The target was the Rho-binding antiterminator from Ignavibacteriota.

Target sequence: MEKEYKPIACGLYDELELRALRKQIVKLTFQNDKNENEIIECIIADLFSKTKTEFLKTNDGKIIRLDDVLELDGIIFNKNC

Starting minibinder: GDRRVIRAILRFFDELFRIARFLKRQGRFRAGRALFRYLLLERVEILDRLSPAQRRVYERRWSGLRDFYREWDREAAEQ

Modelled complex:
Amino acid sequence: MEKEYKPIACGLYDELELRALRKQIVKLTFQNDKNENEIIECIIADLFSKTKTEFLKTNDGKIIRLDDVLELDGIIFNKNC
Amino acid sequence: GDRRVIRAILRFFDELFRIARFLKRQGRFRAGRALFRYLLLERVEILDRLSPAQRRVYERRWSGLRDFYREWDREAAEQ
């Protein structure tokens, strides 16, 4: 059973969308499927929704829930909006 | 003055919401997404030119527009 999605803070969505639009290489920290913090450098190819959950997709095909993102280029993500 | 710019910001966003709602009624999600992305780039430049009071008004209205798009995206994905 997947956990309930909690929408990320409103301004953090803008930060993701802007970098995706600009095709920037970003440093992304997220909690992976093993509940471990993982750090990658990637280009965000798209933001999309499925079922009630928001996701990002990287250029190399990785799919990450937005509420699993912990940090983007030094910007700390929180769950409040 | 400040009041005139604030009124212009409010009228600007009123028009943007009218356009966004029109596109949603027509089912034109990709056009709406393109508009939102264009405005996101424009916002970066506009905020540097605004007074603190003007910026607060702009950001409040911008937050509403973003939330409209995010909700639309979520609704479209469920269909």
């Amino acid at each position: 059973m997947e956990k309930e999605y909690k929408p990320i803070a409103c301004g953090l969505y803008d930060e993701l969308e802007l970098r995706a639009l600009r095709k920037q290489i970003v440093k992304l920290t997220f909690q992976n499927d093993k509940n471990e913090n993982e750090i990658i450098e990637c280009i965000i190819a798209d933001l999309f929704s499925k079922t009630k959950t928001e996701f990002l997709k990287t250029n190399d095909g990785k799919i990450i829930r937005l509420d699993d993102v912990l940090e983007l280029d030094g910007i700390i993500f929180n769950k409040n909006c | 003055g400040d009041r005139r710019v604030i009124r212009a910001i409010l009228r600007f966003f009123d028009e943007l919401f009218r356009i966004a709602r029109f596109l949603k009624r027509q089912g034109r999600f990709r056009a709406g997404r393109a508009l939102f992305r264009y405005l996101l780039l424009e916002r970066v430049e506009i905020l540097d030119r605004l007074s603190p009071a003007q910026r607060r008004v702009y950001e409040r209205r911008w937050s509403g527009l973003r939330d409209f798009y995010r909700e639309w995206d979520r609704e479209a994905a469920e269909q």

All structures here were modelled, so every effect on binding is a prediction rather than a measurement.

## Variant 1

Once L41->P/W62->V/R70->K was made, the predicted interaction was weakened, and the starting design stayed as the baseline. Neither design could be placed reliably on the target, leaving no contacts to compare. Proline may have disrupted the binder's second helix, but the third helix also changed.

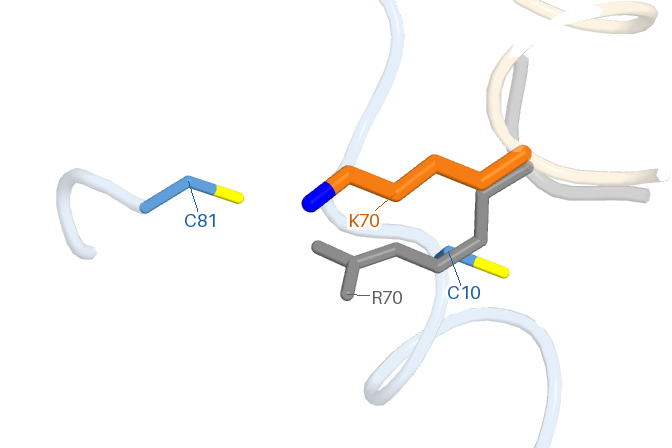
R70->K near target C10 and C81, with the old binder laid onto the new pose (old side chain gray, new orange, target residues blue). Throughout, dashed lines are the polar contacts of just the one model drawn; the discussion ignores those that don't recur across predictions.

## Variant 2

The binding prediction for R37->L was a loss. Leucine removed a positive charge and hydrogen-bond donors from the binder's second helix, but without a dependable pose the cause remained unclear.

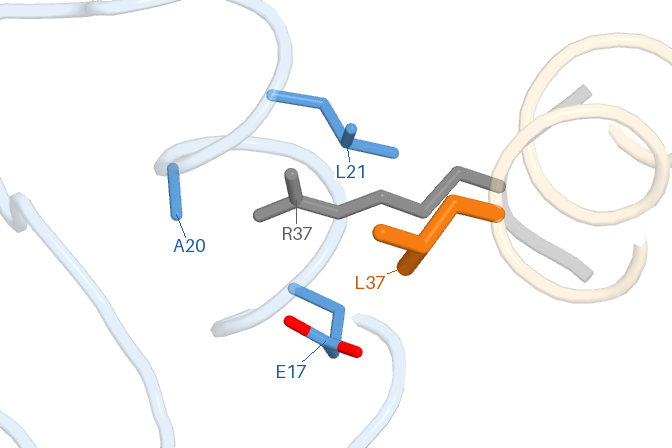
R37->L with target E17, A20 and L21.

## Variant 3

R33->L/R70->K/D73->E amounted to a predicted setback. The first replacement removed a charge from the second helix, while the others reshaped charged side chains on the third. Again, there was no trustworthy interface to explain the result.

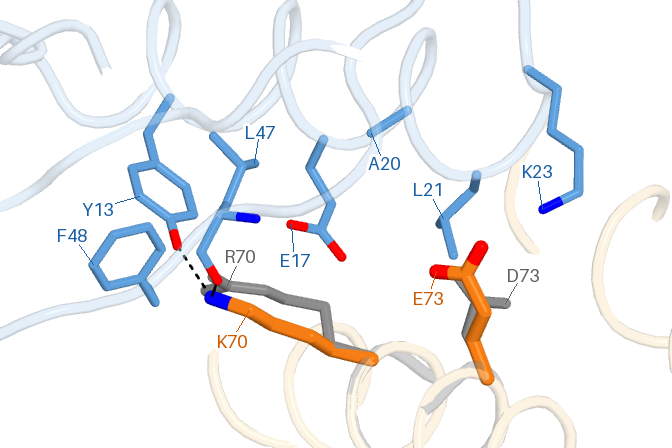
R70->K/D73->E near target Y13, E17, L21 and L47, with the old binder overlaid on the new pose.

## Variant 4

The computed outcome for R37->W, compared with the baseline, was a large gain. The binder now took a defined position, with W37 lying against E17 and L21 on a target helix and hydrogen-bonding to E17. Tryptophan probably suited this mixed patch because it combines a broad nonpolar face with an NH donor. Arginine can also pack and donate, so the contacts did not explain why it had fared worse. This variant became the baseline.

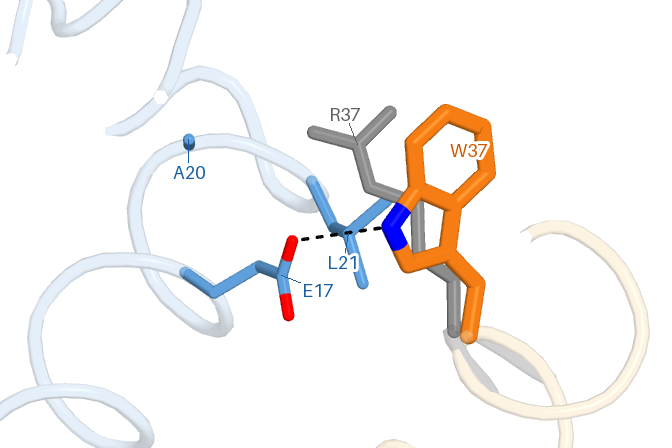
R37->W with target E17, A20 and L21.

## Variant 5

The L40->A/R43->F variant was expected to bind far more weakly than the baseline. On the binder's second helix, L40 had rested against target D14, E17 and L18, while R43 only grazed D14. The variant had no reliable placement. Shortening the leucine plausibly removed important packing, although the new phenylalanine could also have interfered.

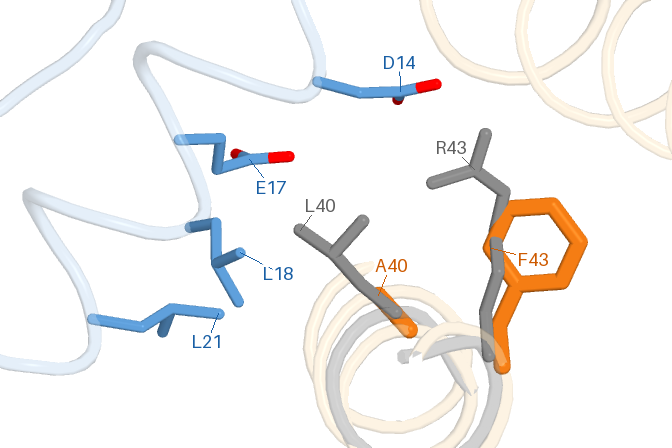
L40->A/R43->F laid onto the earlier pose, near target D14, E17, L18 and L21.

## Variant 6

With D67->N/R74->M in the third helix, the modelled interaction was strengthened. Binder position 67 brushed target C10 both before and after. R74 had lain against target K52, whereas M74 reached both K52 and E54. Methionine may have covered their hydrocarbon stems without putting a positive charge beside the lysine, though its effect was not isolated. Both replacements were carried forward.

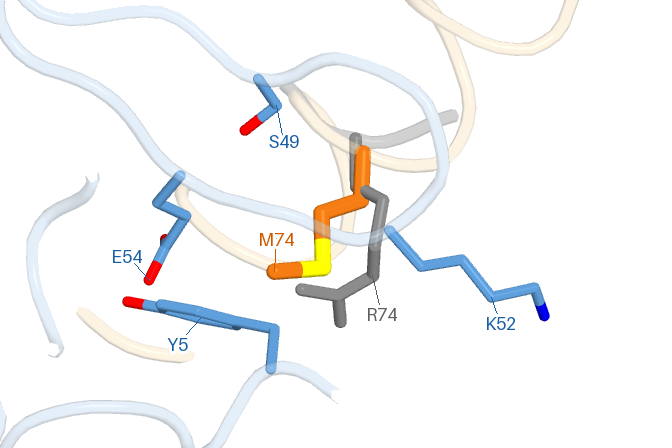
R74->M with target Y5, S49, K52 and E54.

## Variant 7

The prediction for W62->Y/R70->V was a heavy loss. Binder W62 had packed against target D14 and hydrogen-bonded to it. Binder R70 had linked separate parts of the target, donating a hydrogen bond to the I8 backbone, leaning on Y13 and forming a salt bridge with E54. No credible pose remained. Valine lacks arginine's reach and charge, and tyrosine places its donor differently from tryptophan, so either replacement could have been costly.

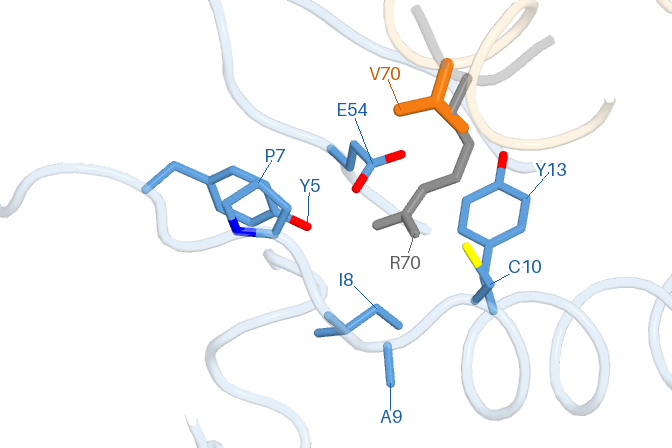
R70->V with target I8, Y13, E54 and their neighbors.

## Variant 8

A31->D/R33->K came out as a predicted improvement. Binder R33 had only skimmed target D46 and L47, but K33 formed a salt bridge with target E17. Binder S63 also settled against target C10. Position 31, likewise on the second helix, made no lasting contact in either form. The new bridge may have helped, but an indirect effect of D31 could not be excluded. Both replacements entered the baseline.

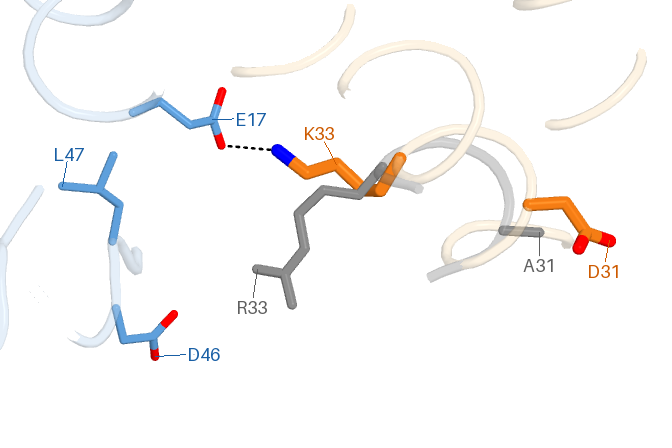
A31->D/R33->K with target E17, D46 and L47.

## Variant 9

Against that baseline, the computed outcome for W37->R/D73->K/M74->R was a loss. Binder R37 kept contact with target L21 but not E17. K73 traded the aspartate's hydrogen bond to target S49 for bonds to Y13 and the L47 backbone. R74 touched target K52 but gave up methionine's contacts with S49 and E54.

Elsewhere, binder L41 reached target L21, while the binder lost its K33 salt bridge and the packing of W62 and S63. A looser hold on target E17 may have contributed, but no single replacement could be blamed.

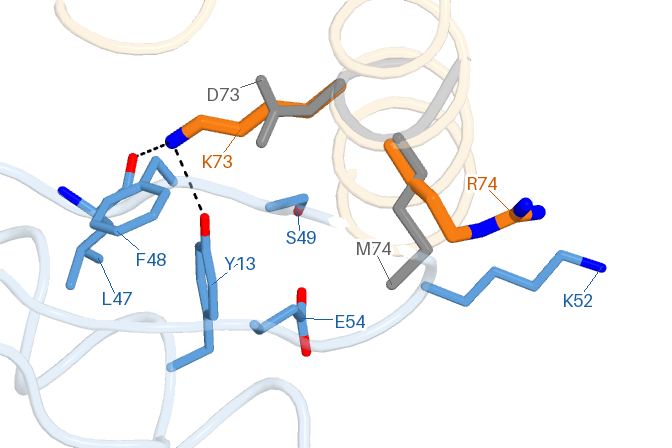
D73->K/M74->R with target Y13, L47, S49, K52 and E54.

## Variant 10

The F36->Y variant was predicted to bind much more weakly than the baseline. On the second helix, F36 had scarcely met target D14 and E17, whereas Y36 packed against E17 and hydrogen-bonded to it. However, binder K33 lost its salt bridge to E17, W37 lost its hydrogen bond there, and L40 left target D14.

K33 turned to target D46 and the L47 backbone, and W37 reached target A20, apparently without compensating. The added hydroxyl seemed to have displaced better partners of E17, showing why a new bond must be weighed against those it disturbs.

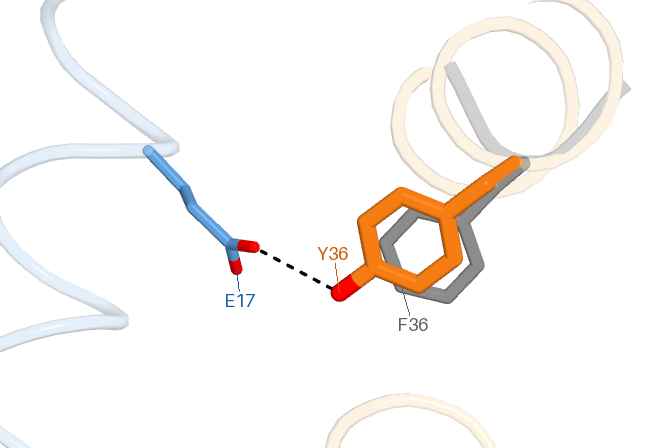
F36->Y beside target E17, with the old binder overlaid on the new pose.

## Variant 11

Once R66->F/M74->D was made, the modelled interaction was severely undermined. On the third helix, R66 had lain against target C10 and Y13 while forming salt bridges with D14 and E17. Phenylalanine could not pair with those acids, and aspartate put a negative charge where M74 had touched target E54. Either might explain why the binder no longer docked convincingly.

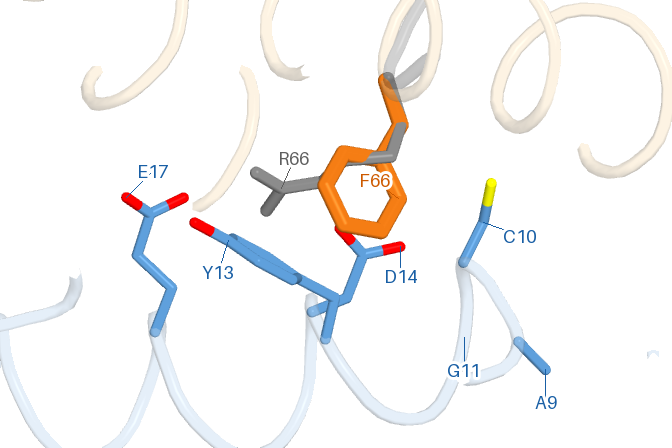
R66->F laid onto the earlier pose, near target C10, Y13, D14 and E17.

## Variant 12

The binding prediction for S63->V/R66->L/R70->K was a large loss. The baseline had used S63 against target C10 and the arginines against target D14, E17 and E54, but the variant's placement was uncertain. Leucine removed a charge, while lysine kept one without arginine's flat, branched array of donors. A disrupted polar network was a likely cause, though valine's bulk could also have mattered.

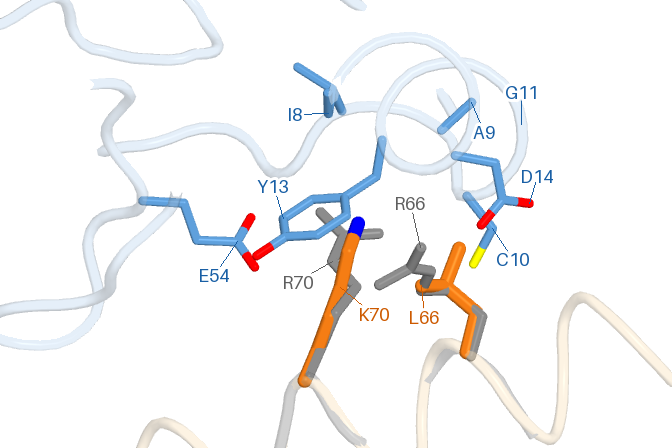
R66->L/R70->K laid onto the earlier pose, near target I8, C10, Y13, D14 and E54.

## Variant 13

K33->N/W37->F/M74->V amounted to a major predicted setback. No dependable pose survived. Asparagine could not reproduce the K33 salt bridge to target E17, and phenylalanine lacked the donor that W37 had offered the same acid. Valine also had less reach than methionine toward target S49, K52 and E54. Any of these could have contributed.

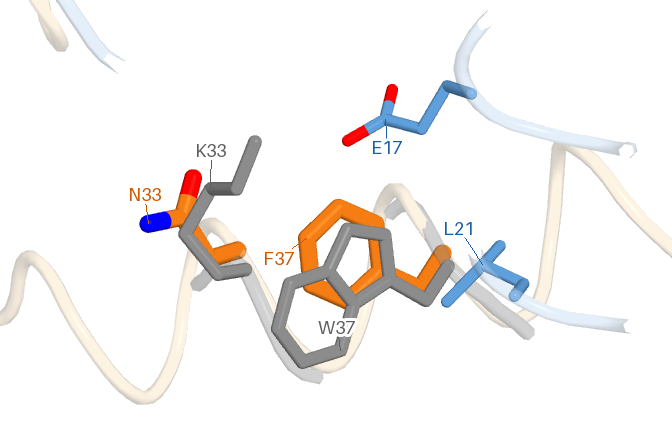
K33->N/W37->F with target E17 and L21.

## Variant 14

The computed outcome for K33->R/W37->R/N67->R, relative to the baseline, was a gain. Binder R33 gave up the bridge to target E17 and merely brushed D46 and L47. R37, however, preserved tryptophan's packing against target E17 and L21 and formed salt bridges with E17 and D46. R67, like asparagine, only grazed target C10. Binder L41 gained packing with target L21 and R70 with target I8, while S63 left C10.

Unlike in variant 9, R37 engaged the nearby acids, suggesting that its value depended on the surrounding sequence. All three replacements were kept.

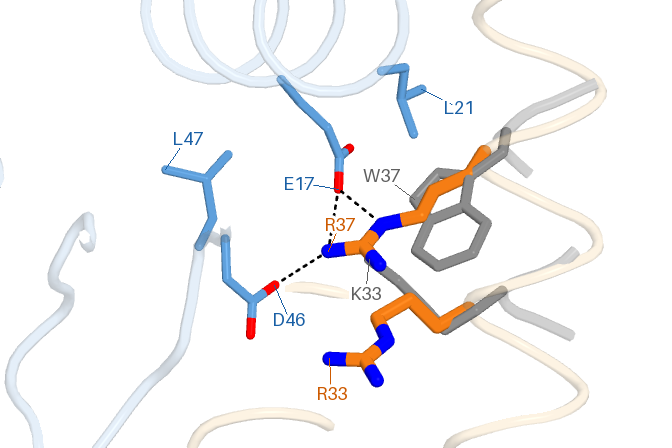
K33->R/W37->R with target E17, L21, D46 and L47.

## Variant 15

The R67->Y/A77->E variant was expected to bind more weakly than the new baseline. Binder position 67 exchanged its faint contact with target C10 for packing against C81. Farther along the third helix, E77 kept alanine's contact with target S49 and added K50. These added contacts did not explain the decline.

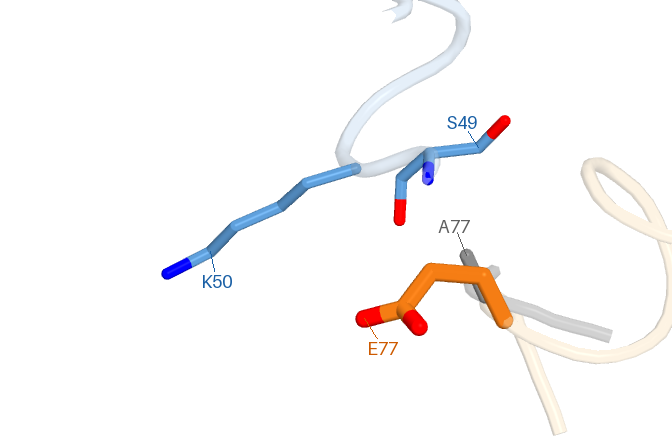
A77->E with target S49 and K50.

## Variant 16

With R37->Q/L40->G, the predicted interaction was greatly weakened, and the binder could no longer be positioned reliably. Glutamine could not retain the salt bridges to target E17 and D46. Glycine removed the side chain that had rested on target D14, E17 and L18, and may also have loosened the binder's helix. The two effects could not be separated.

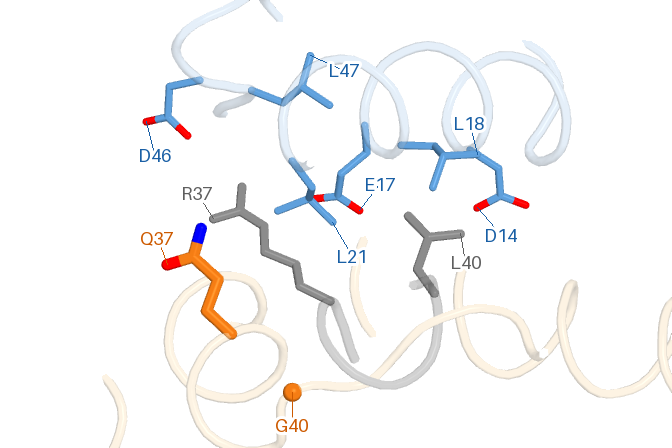
R37->Q/L40->G laid onto the earlier pose, near target D14, E17, L18, L21 and D46.

## What the predictions favored

The best design was variant 14: GDRRVIRAILRFFDELFRIARFLKRQGRFRDGRALFRYLLLERVEILDRLSPAQRRVYERRWSGLRRFYREWDMEAAEQ

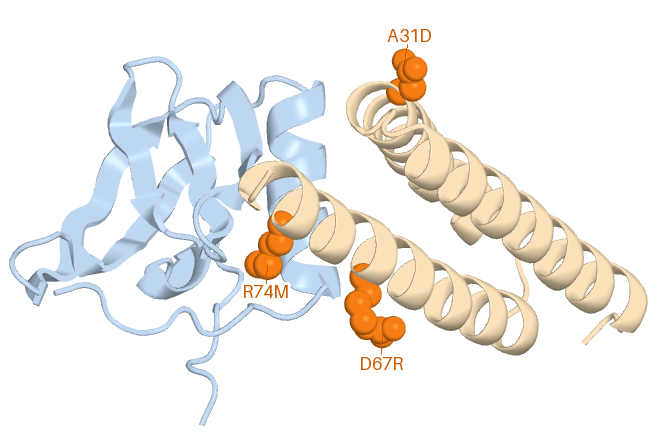
The final complex, with the target pale blue, the binder pale orange and side chains that differ from the start as orange spheres.

This design was predicted to bind far better than the start, yet differed only by A31->D/D67->R/R74->M, since positions 33 and 37 had returned to arginine. Of the changed residues, only M74 made substantial contact, against target Y5, K52 and E54, so direct contacts explained the gain only in part.

The predictions favored long hydrogen-bond donors facing the target's acids: binder R66 at D14 and E17, R70 at E54 and the I8 backbone, and W62 at D14. Binder position 37 did best when it both covered target L21 and bonded to E17, as tryptophan or, in a suitable background, arginine. Binder L40 and L41 supplied nonpolar packing along the same target helix. Toward the target's S49 to E54 stretch, the preferred design offered a long, uncharged M74, with D73 hydrogen-bonding to S49, A77 resting on S49 and E78 lying against K52.

The predictions argued against tyrosine at binder position 36 and leucine at 37, each tested alone. They also disfavored variants that shortened L40 or replaced W62, R66, R70 or M74, although those replacements always came with others. Overall, they favored preserving the network around target D14, E17 and E54 over simply adding contacts.